Antibody substitutions against an L,D-TPase catalytic domain

The target, a Jeotgalibacillus protein containing an L,D-TPase catalytic domain: MTLWIDVSVPKRELTLYDASEVIKRYPIAVGKMLTPTPRGNYMIVNKEENPGGPYGDMWMGLSKPHYGIHGTDNPASIGTEASQGCIRMYNEDAVELAYTVPLGTNVYIHN

The starting antibody Fv: VH: QVQLVQSGPEVKKPGASVKVSCKASGYTSNDAKISWVRQAPGQGLEWLGWINVFNGKTNYAQKFQGRVTMTTDTSTSTASMELRSLRSDDTAVYYCARRELAILIIIGGRRTVKDIPWGQGTLVTVSS VL: DIQMTQSPVSLSASVGDRVTITCRASQSIRKFLNWYQQKPGRAPKLLIYYADLSVTGGPSRFSGRGSETEFSLTISSLQPEDFATYYCQQFYSGRWTFGQGTKLEIK

A model of the two together, with the target as the first chain:
């Protein structure tokens, strides 16, 4: 099993893969034009249940400092370019993803 | 599989201190925490605090602030809890438990989590 | 701190019975609630994580449900080994709190 995460900024979609196979797709929010979500290859380096406030029920930190994949206290923003650069998910999606992927899981953010 | 093995029982007089150790078998992530929980005879479970085993950061229950100190020794994978100024109502079994994110395991489409280990408990008796 | 209140405090039941134990939080804890089983002289054992996730390899007769402030643990058909004390525990805050426990005894 070789889990990795694909993030399409223009589609506002996060896809969980096992090698070449799609496991699940999630709608996400991405960064605003002036605070864009950083493109590149990263990995999940830490996780925190109930980080509080705008981060909702789950935080997954990326190897790029100050950036993460997290839940939200504003589910209406999912599917939009509303964040300060982090990747937002519905809370149940963020929790499911965090409980599924280990630390060190690769995250590819593109377009 | 992670196992937590605690130090043996202690008998103390009021005003003394006690130190209970908890040794983890195997390595944990740098995000692993050890919680300490106690249970007085015939009573429920009471949380004392946690310590991060890699960076030494702590969070103590307000009731025990000033009386409890938690430490780690990463070379031996051992967490310790010291409770000072003991009173008779500190008589309890003291447990360590690992606090880390659950690991989701899917078997035949069912979504389950890996067990989270607890130590066997350490009886601390405080009597005159 | 977040208060957890279990009901009932004790319960008598027979092998084969279906039982439900409830747990109420003093504020919303979303789904950050665990259930434990404890037998005399033994450490607590995790039964349910995050309100409704079972432990791998554990008995399927245990199930959890609930969110926000109201939670329940159901045992669908009691077995002799299920007579124990059950605790709920919130992990929504950085400071764990436990319910007072529900003792399940043989009728």
């Amino acid at each position: 099993m070789t889990l990795w995460i694909d993030v399409s900024v223009p589609k506002r979609e996060l896809t969980l893969y096992d090698a070449s196979e799609v496991i699940k797709r999630y709608p996400i929010a991405v960064g605003k034009m002036l605070t864009p979500t950083p493109r590149g290859n990263y990995m999940i380096v830490n996780k925190e249940e109930n980080p509080g406030g705008p981060y909702g029920d789950m935080w997954m930190g990326l190897s790029k400092p100050h950036y993460g994949i997290h839940g939200t206290d504003n589910p209406a923003s999912i599917g939009t370019e509303a964040s300060q650069g982090c990747i937002r998910m519905y809370n149940e999606d963020a929790v499911e993803l965090a409980y599924t992927v280990p630390l060190g899981t690769n995250v590819y953010i593109h377009n | 599989q992670v196992q937590l093995v605690q130090s043996g029982p202690e008998v103390k007089k009021p005003g003394a201190s006690v130190k209970v150790s908890c040794k983890a078998s195997g390595y944990t992530s740098n995000d692993a925490k050890i919680s300490w929980v106690r249970q007085a005879p015939g009573q429920g479970l009471e949380w004392l605090g946690w310590i991060n085993v890699f960076n030494g950061k702590t969070n103590y229950a307000q009731k025990f602030q000033g009386r409890v100190t938690m430490t780690t020794d990463t070379s031996t994978s051992t967490a310790s809890m010291e409770l000072r100024s003991l009173r008779s109502d500190d008589t309890a079994v003291y447990y360590c438990a690992r606090r880390e994110l659950a690991i989701l395991i899917i078997i035949g489409g069912r979504r389950t989590v890996k067990d989270i280990p607890w130590g066997q408990g350490t009886l601390v008796t405080v009597s005159s | 701190d977040i208060q957890m209140t279990q009901s009932p405090v004790s319960l008598s039941a027979s092998v084969g019975d279906r039982v439900t134990i409830t747990c109420r939080a003093s504020q919303s804890i979303r789904k950050f609630l665990n259930w434990y089983q404890q037998k005399p002289g033994r450490a607590p054992k995790l039964l349910i994580y995050y309100a409704d996730l079972s432990v791998t390899g554990g008995p399927s007769r245990f199930s959890g449900r609930g969110s926000e402030t109201e939670f329940s643990l159901t045992i669908s058909s009691l077995q002799p080994e299920d007579f124990a004390t059950y605790y709920c525990q919130q992990f929504y805050s950085g400071r764990w709190t436990f319910g007072q426990g529900t003792k399940l005894e043989i009728k």

The site spans the target's N91–T100 helix, strand residues including I23, K47 and E49, and loop residues N50, D57 and L103. Antibody numbering is sequential along each chain. All structures and binding effects here come from computation, not experiment. Each variant is compared with the baseline, the best design so far.

What does heavy-chain D31L with light-chain L53T do? D31 grazes target K47, and L53 rests against target Y99.

Prediction: Binding weakens. No reliable pose emerges, so contacts cannot explain the loss.

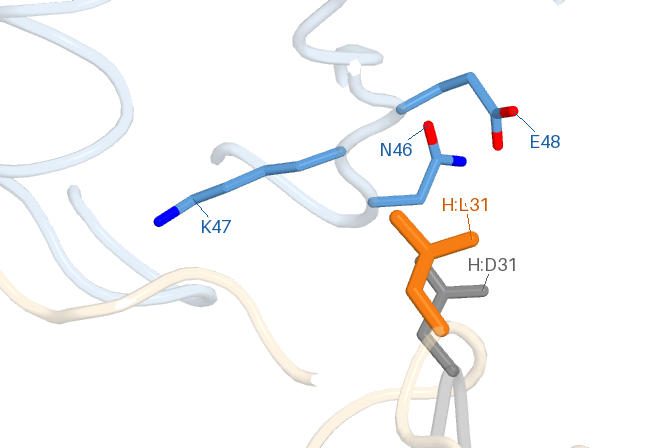
Heavy-chain D31L by target K47, with the old side chain gray, the new orange and target residues blue. Dashes in these pictures mark polar contacts in a single prediction; the text goes by what most predictions agree on, which may be fewer bonds.

What about light-chain Y50F? This CDR-L2 tyrosine lies against target V95.

Prediction: A large gain makes this the baseline. F50 touches target V95 and Y99, and the pose shifts: heavy-chain D31 and K33 form salt bridges with target K47 and E49, while heavy-chain L101 loses contacts. Shedding the hydroxyl may suit this nonpolar patch, though the gain could owe more to the shift.

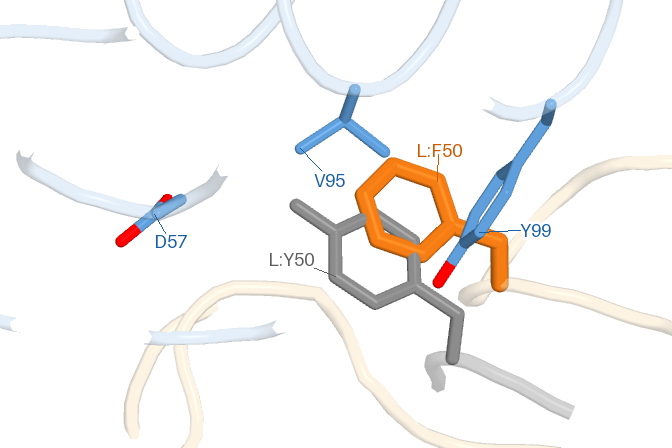
Light-chain Y50F with target D57, V95 and Y99.

How does heavy-chain I106L fare? This CDR-H3 isoleucine contacts target E96.

Prediction: Binding is essentially unchanged, and the baseline stays, although leucine also reaches target I23.

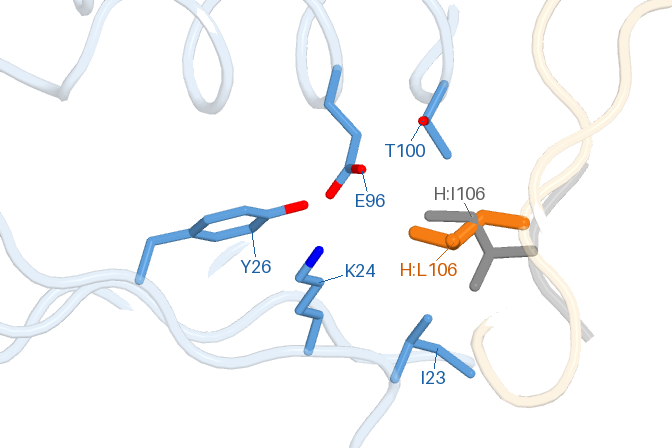
Heavy-chain I106L near target I23 and E96.

What follows from heavy-chain I103L/G108R? I103 lies against target Y99, with a hydrogen bond between their backbones; G108 has no stable contact.

Prediction: Binding strengthens, and both substitutions carry forward. Leucine keeps the same interactions, and R108 finds no steady partner. Heavy-chain L101 now touches target E49, and the light-chain S93 backbone bonds to target N50. Neither substitution can be credited alone.

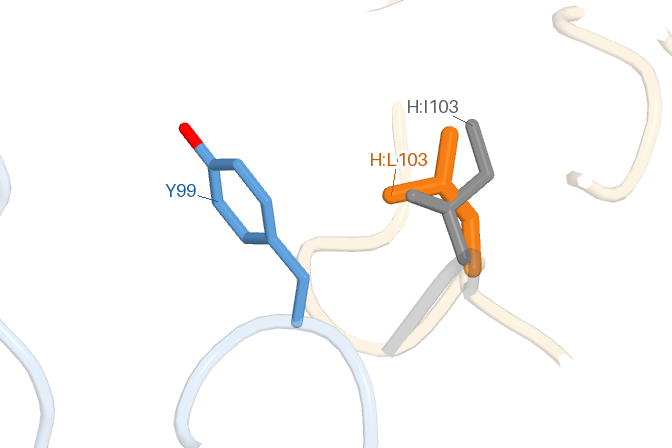
Heavy-chain I103L beside target Y99.

What happens with heavy-chain F54N and light-chain F50Y/F91G? F54 contacts target L103, F50 contacts target V95, and F91 skims target E49, N50 and Y99.

Prediction: There is no clear change, so none is kept. N54 and G91 make only faint contact, while Y50 touches target V95 and Y99. The hydroxyl therefore seems tolerable in this combination.

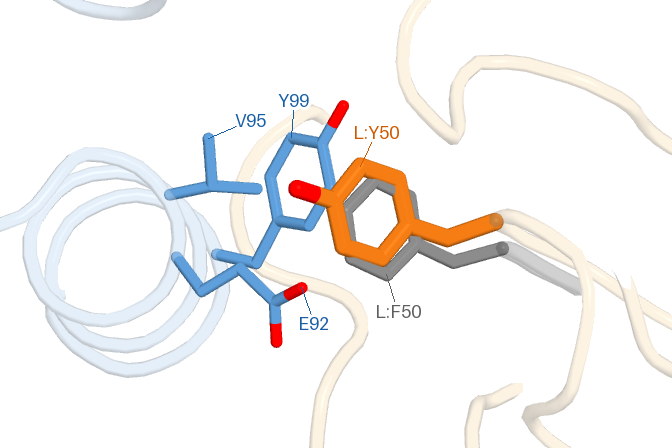
Light-chain F50Y with target E92, V95 and Y99.

What is the effect of heavy-chain R99P with light-chain Y49W? R99 forms a salt bridge with target E49, and framework Y49 leans on target Y99.

Prediction: Binding weakens sharply. W49 still meets target Y99, but the R99 bridge disappears, as does one between light-chain K31 and target E92. Lost charge pairing is a plausible cause, though proline's rigidity or tryptophan's bulk could contribute.

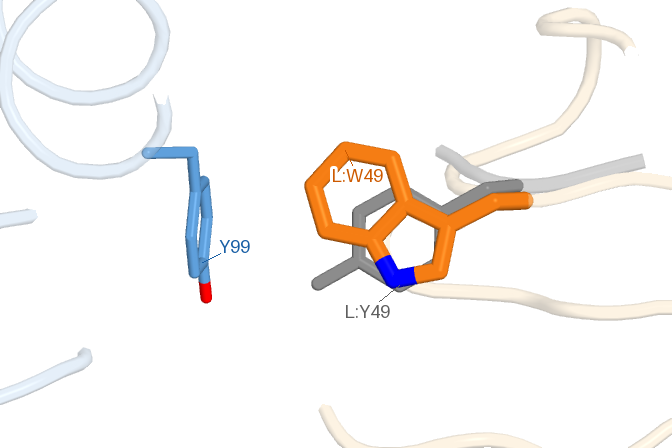
Light-chain Y49W beside target Y99.

How about heavy-chain F54N/E100D? F54 sits against target L103, while E100 has no lasting contact.

Prediction: Binding holds level, and the baseline stands. N54 brushes target V45 and L103, and D100 remains unengaged, suggesting that the ring at 54 is dispensable.

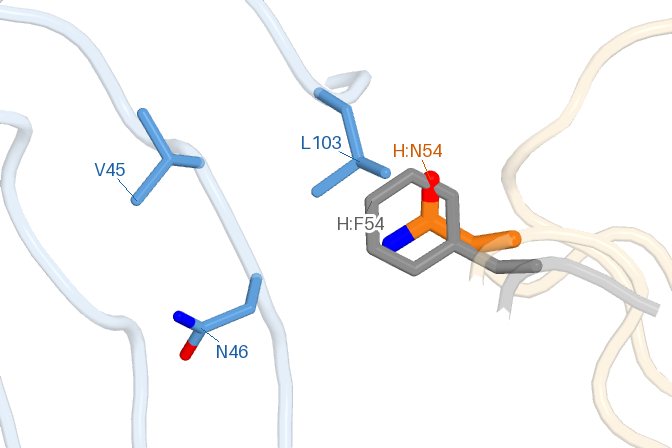
Heavy-chain F54N near target V45, N46 and L103.

What comes of heavy-chain D31S/I106L with light-chain Y92F? D31 pairs with target K47 and touches target L103; I106 contacts target I23 and E96; Y92 grazes target N50 and D57.

Prediction: The variant shows a large loss. L106 keeps its contacts and F92 engages target N50, but S31 cannot form the salt bridge, and heavy-chain K33 loses its bridge to target E49. Since I106L alone is neutral, the missing charge pairs are likely suspects, though Y92F is not cleared.

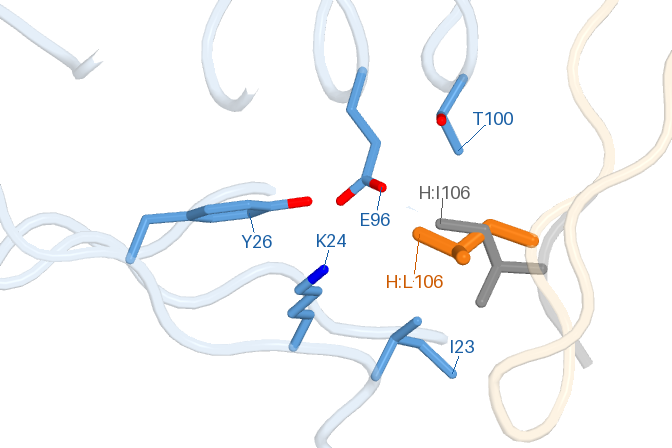
Heavy-chain I106L with target I23, E96 and T100.

What does heavy-chain I34V/I106L/I107T do? Only I106 has steady contacts, with target I23 and E96.

Prediction: A gain makes this the baseline. L106 adds target T100, T107 skims target M1 and I23, and heavy-chain R108 reaches target E21; V34 stays off the interface. CDR-H3 may settle better against the strand, but I106L alone gives no gain, so credit goes to the set.

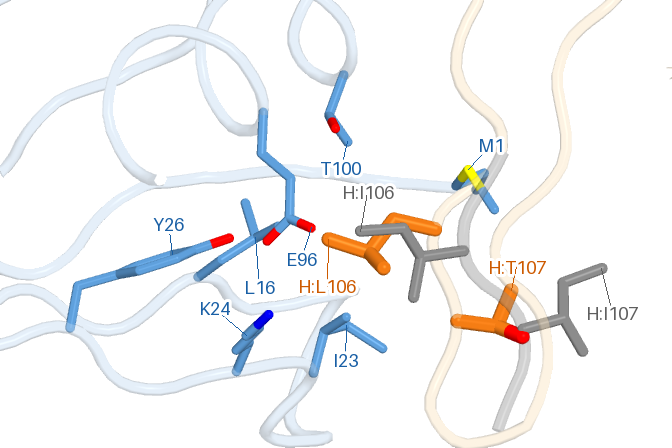
Heavy-chain I106L/I107T near target M1, I23, E96 and T100.

And heavy-chain R99L/T107Y? R99 bridges to target E49, while T107 lightly touches target M1 and I23.

Prediction: Binding weakens. Neither new residue holds a contact, and the heavy-chain K33 bridge to target E49 also goes. Leaving that acid without its positive partners probably costs more than new packing elsewhere returns, although T107Y may share responsibility.

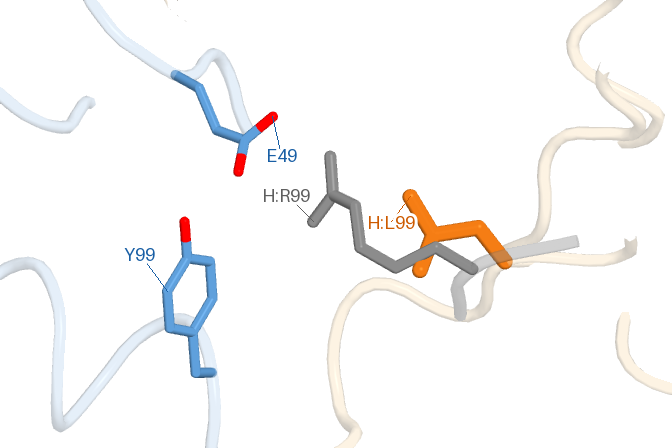
Heavy-chain R99L near target E49 and Y99.

Does heavy-chain R108K matter? R108 lies along target E21, V22 and I23, forming a salt bridge with E21.

Prediction: It makes little difference and is not adopted. Lysine keeps the charge but only grazes those residues, suggesting that a close fit here is optional.

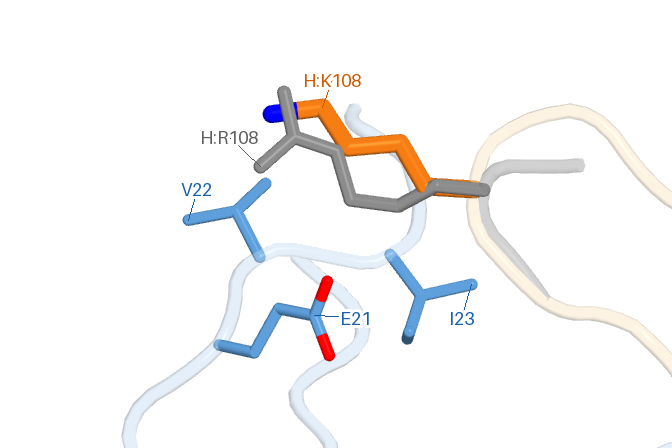
Heavy-chain R108K along target E21, V22 and I23.

What about heavy-chain L104I? L104 contacts target E96 and Y99, and its backbone hydrogen-bonds to that of Y99.

Prediction: The effect is neutral, leaving the baseline in place. Isoleucine gives up E96 but retains both Y99 interactions, which may be the ones that count.

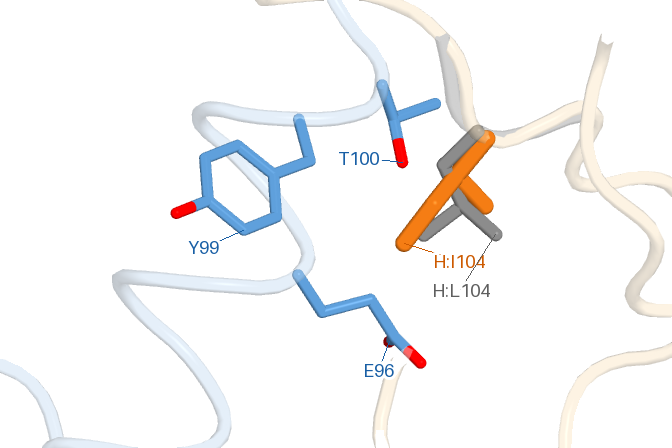
Heavy-chain L104I with target E96, Y99 and T100.

How does heavy-chain F54N/L106Y fare? F54 touches target L103, and L106 nestles among target I23, E96 and T100.

Prediction: The result is a loss. N54 makes only slight contact, Y106 retains just I23, and heavy-chain R108 loses its packing against target E21. F54N appears in two neutral variants, so the likelier cause is a tyrosine too bulky for the space between strand and helix.

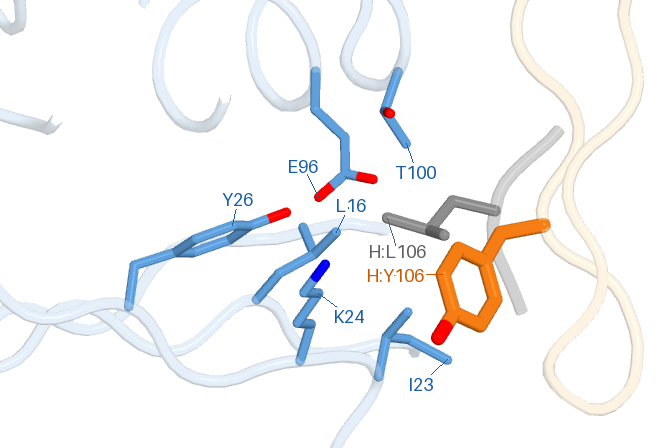
Heavy-chain L106Y among target I23, E96 and T100.

What happens with heavy-chain L101I? L101 rests against target K47.

Prediction: Binding stays much the same, and leucine remains. Isoleucine contacts target Y99 instead, perhaps trading one nonpolar contact for an equivalent one.

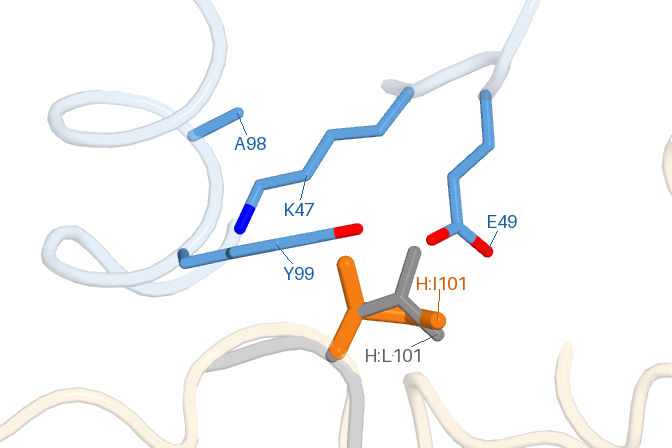
Heavy-chain L101I near target K47 and Y99.

What does light-chain F50P do? In this baseline, F50 lies against target E92 and V95.

Prediction: Binding weakens. Proline makes no steady contact, and heavy-chain L103 loses its packing against target Y99. Proline's constrained backbone may distort CDR-L2 and unsettle its neighbors.

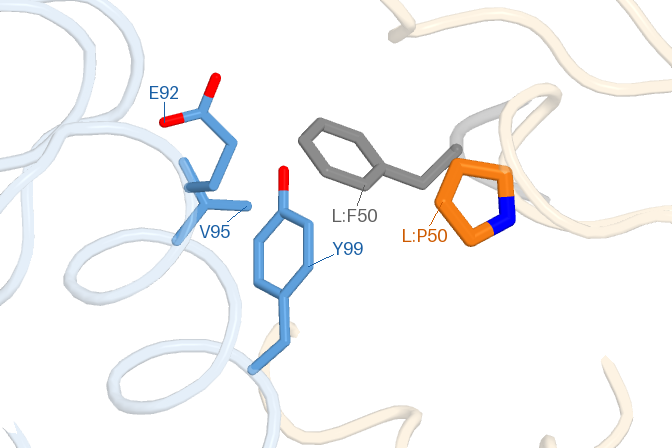
Light-chain F50P with target E92, V95 and Y99.

And light-chain F50I, replacing the same ring beside target E92 and V95?

Prediction: No real change results, so F50 stays. Isoleucine only brushes target Y99, but heavy-chain L104 gains target T100 and light-chain Y92 hydrogen-bonds to target D57, possibly compensating.

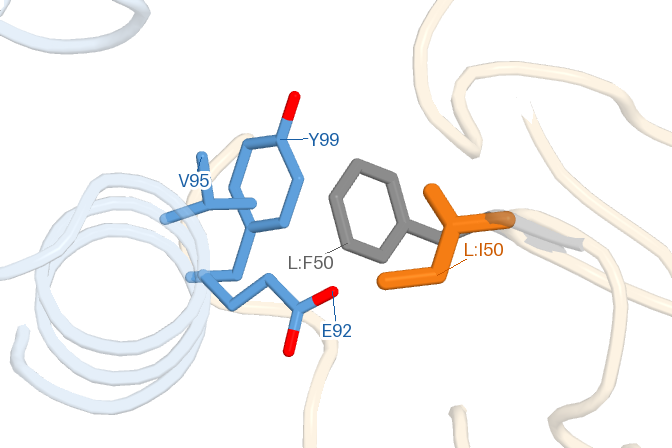
Light-chain F50I with target E92, V95 and Y99.

How does light-chain F50V compare, with a smaller side chain replacing the ring at target E92 and V95?

Prediction: Binding is again about level, and the baseline holds. Valine merely skims target Y99, suggesting that proline's loss reflects more than the missing ring.

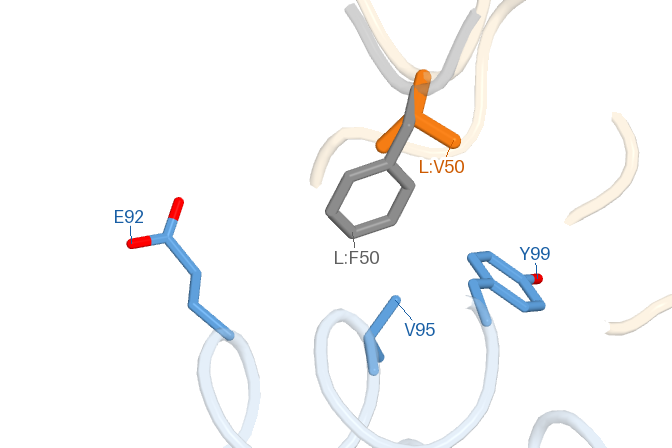
Light-chain F50V with target E92, V95 and Y99.

The best design overall carries heavy-chain I34V/I103L/I106L/I107T/G108R and light-chain Y50F. It has a confidently modelled interface and is predicted to bind far more strongly than the start.

Its sequence: VH: QVQLVQSGPEVKKPGASVKVSCKASGYTSNDAKVSWVRQAPGQGLEWLGWINVFNGKTNYAQKFQGRVTMTTDTSTSTASMELRSLRSDDTAVYYCARRELALLILTRGRRTVKDIPWGQGTLVTVSS VL: DIQMTQSPVSLSASVGDRVTITCRASQSIRKFLNWYQQKPGRAPKLLIYFADLSVTGGPSRFSGRGSETEFSLTISSLQPEDFATYYCQQFYSGRWTFGQGTKLEIK

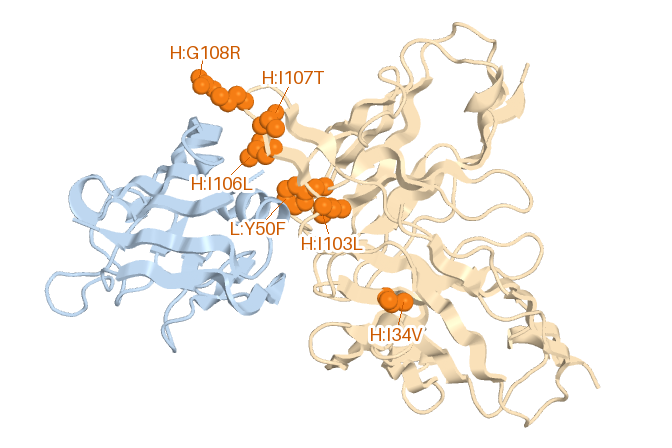
The final complex, with the target pale blue, the antibody pale orange and side chains that differ from the start as orange spheres.

What does this target want from a binder? The predictions favor a nonpolar core around target Y99: heavy-chain L103 and L104 supply packing and backbone hydrogen bonds, with light-chain Y49 alongside. Leucine or isoleucine serves at heavy-chain 101, 104 and 106. At light-chain 50, phenylalanine brings the one isolated gain, though isoleucine and valine hold level in the final design.

Around that core, they favor complementary charges: heavy-chain D31 for target K47, and heavy-chain K33 and R99 for target E49. Further bridges join heavy-chain R108 and R111 to target E21 and E96, and light-chain R30 and K31 to target D57 and E92. Heavy-chain 108 also accepts lysine, and heavy-chain 54 asparagine.

The predictions argue against proline at light-chain 50 and, less certainly because other substitutions accompany them, against tyrosine at heavy-chain 106 or uncharged residues at heavy-chain 31 and 99.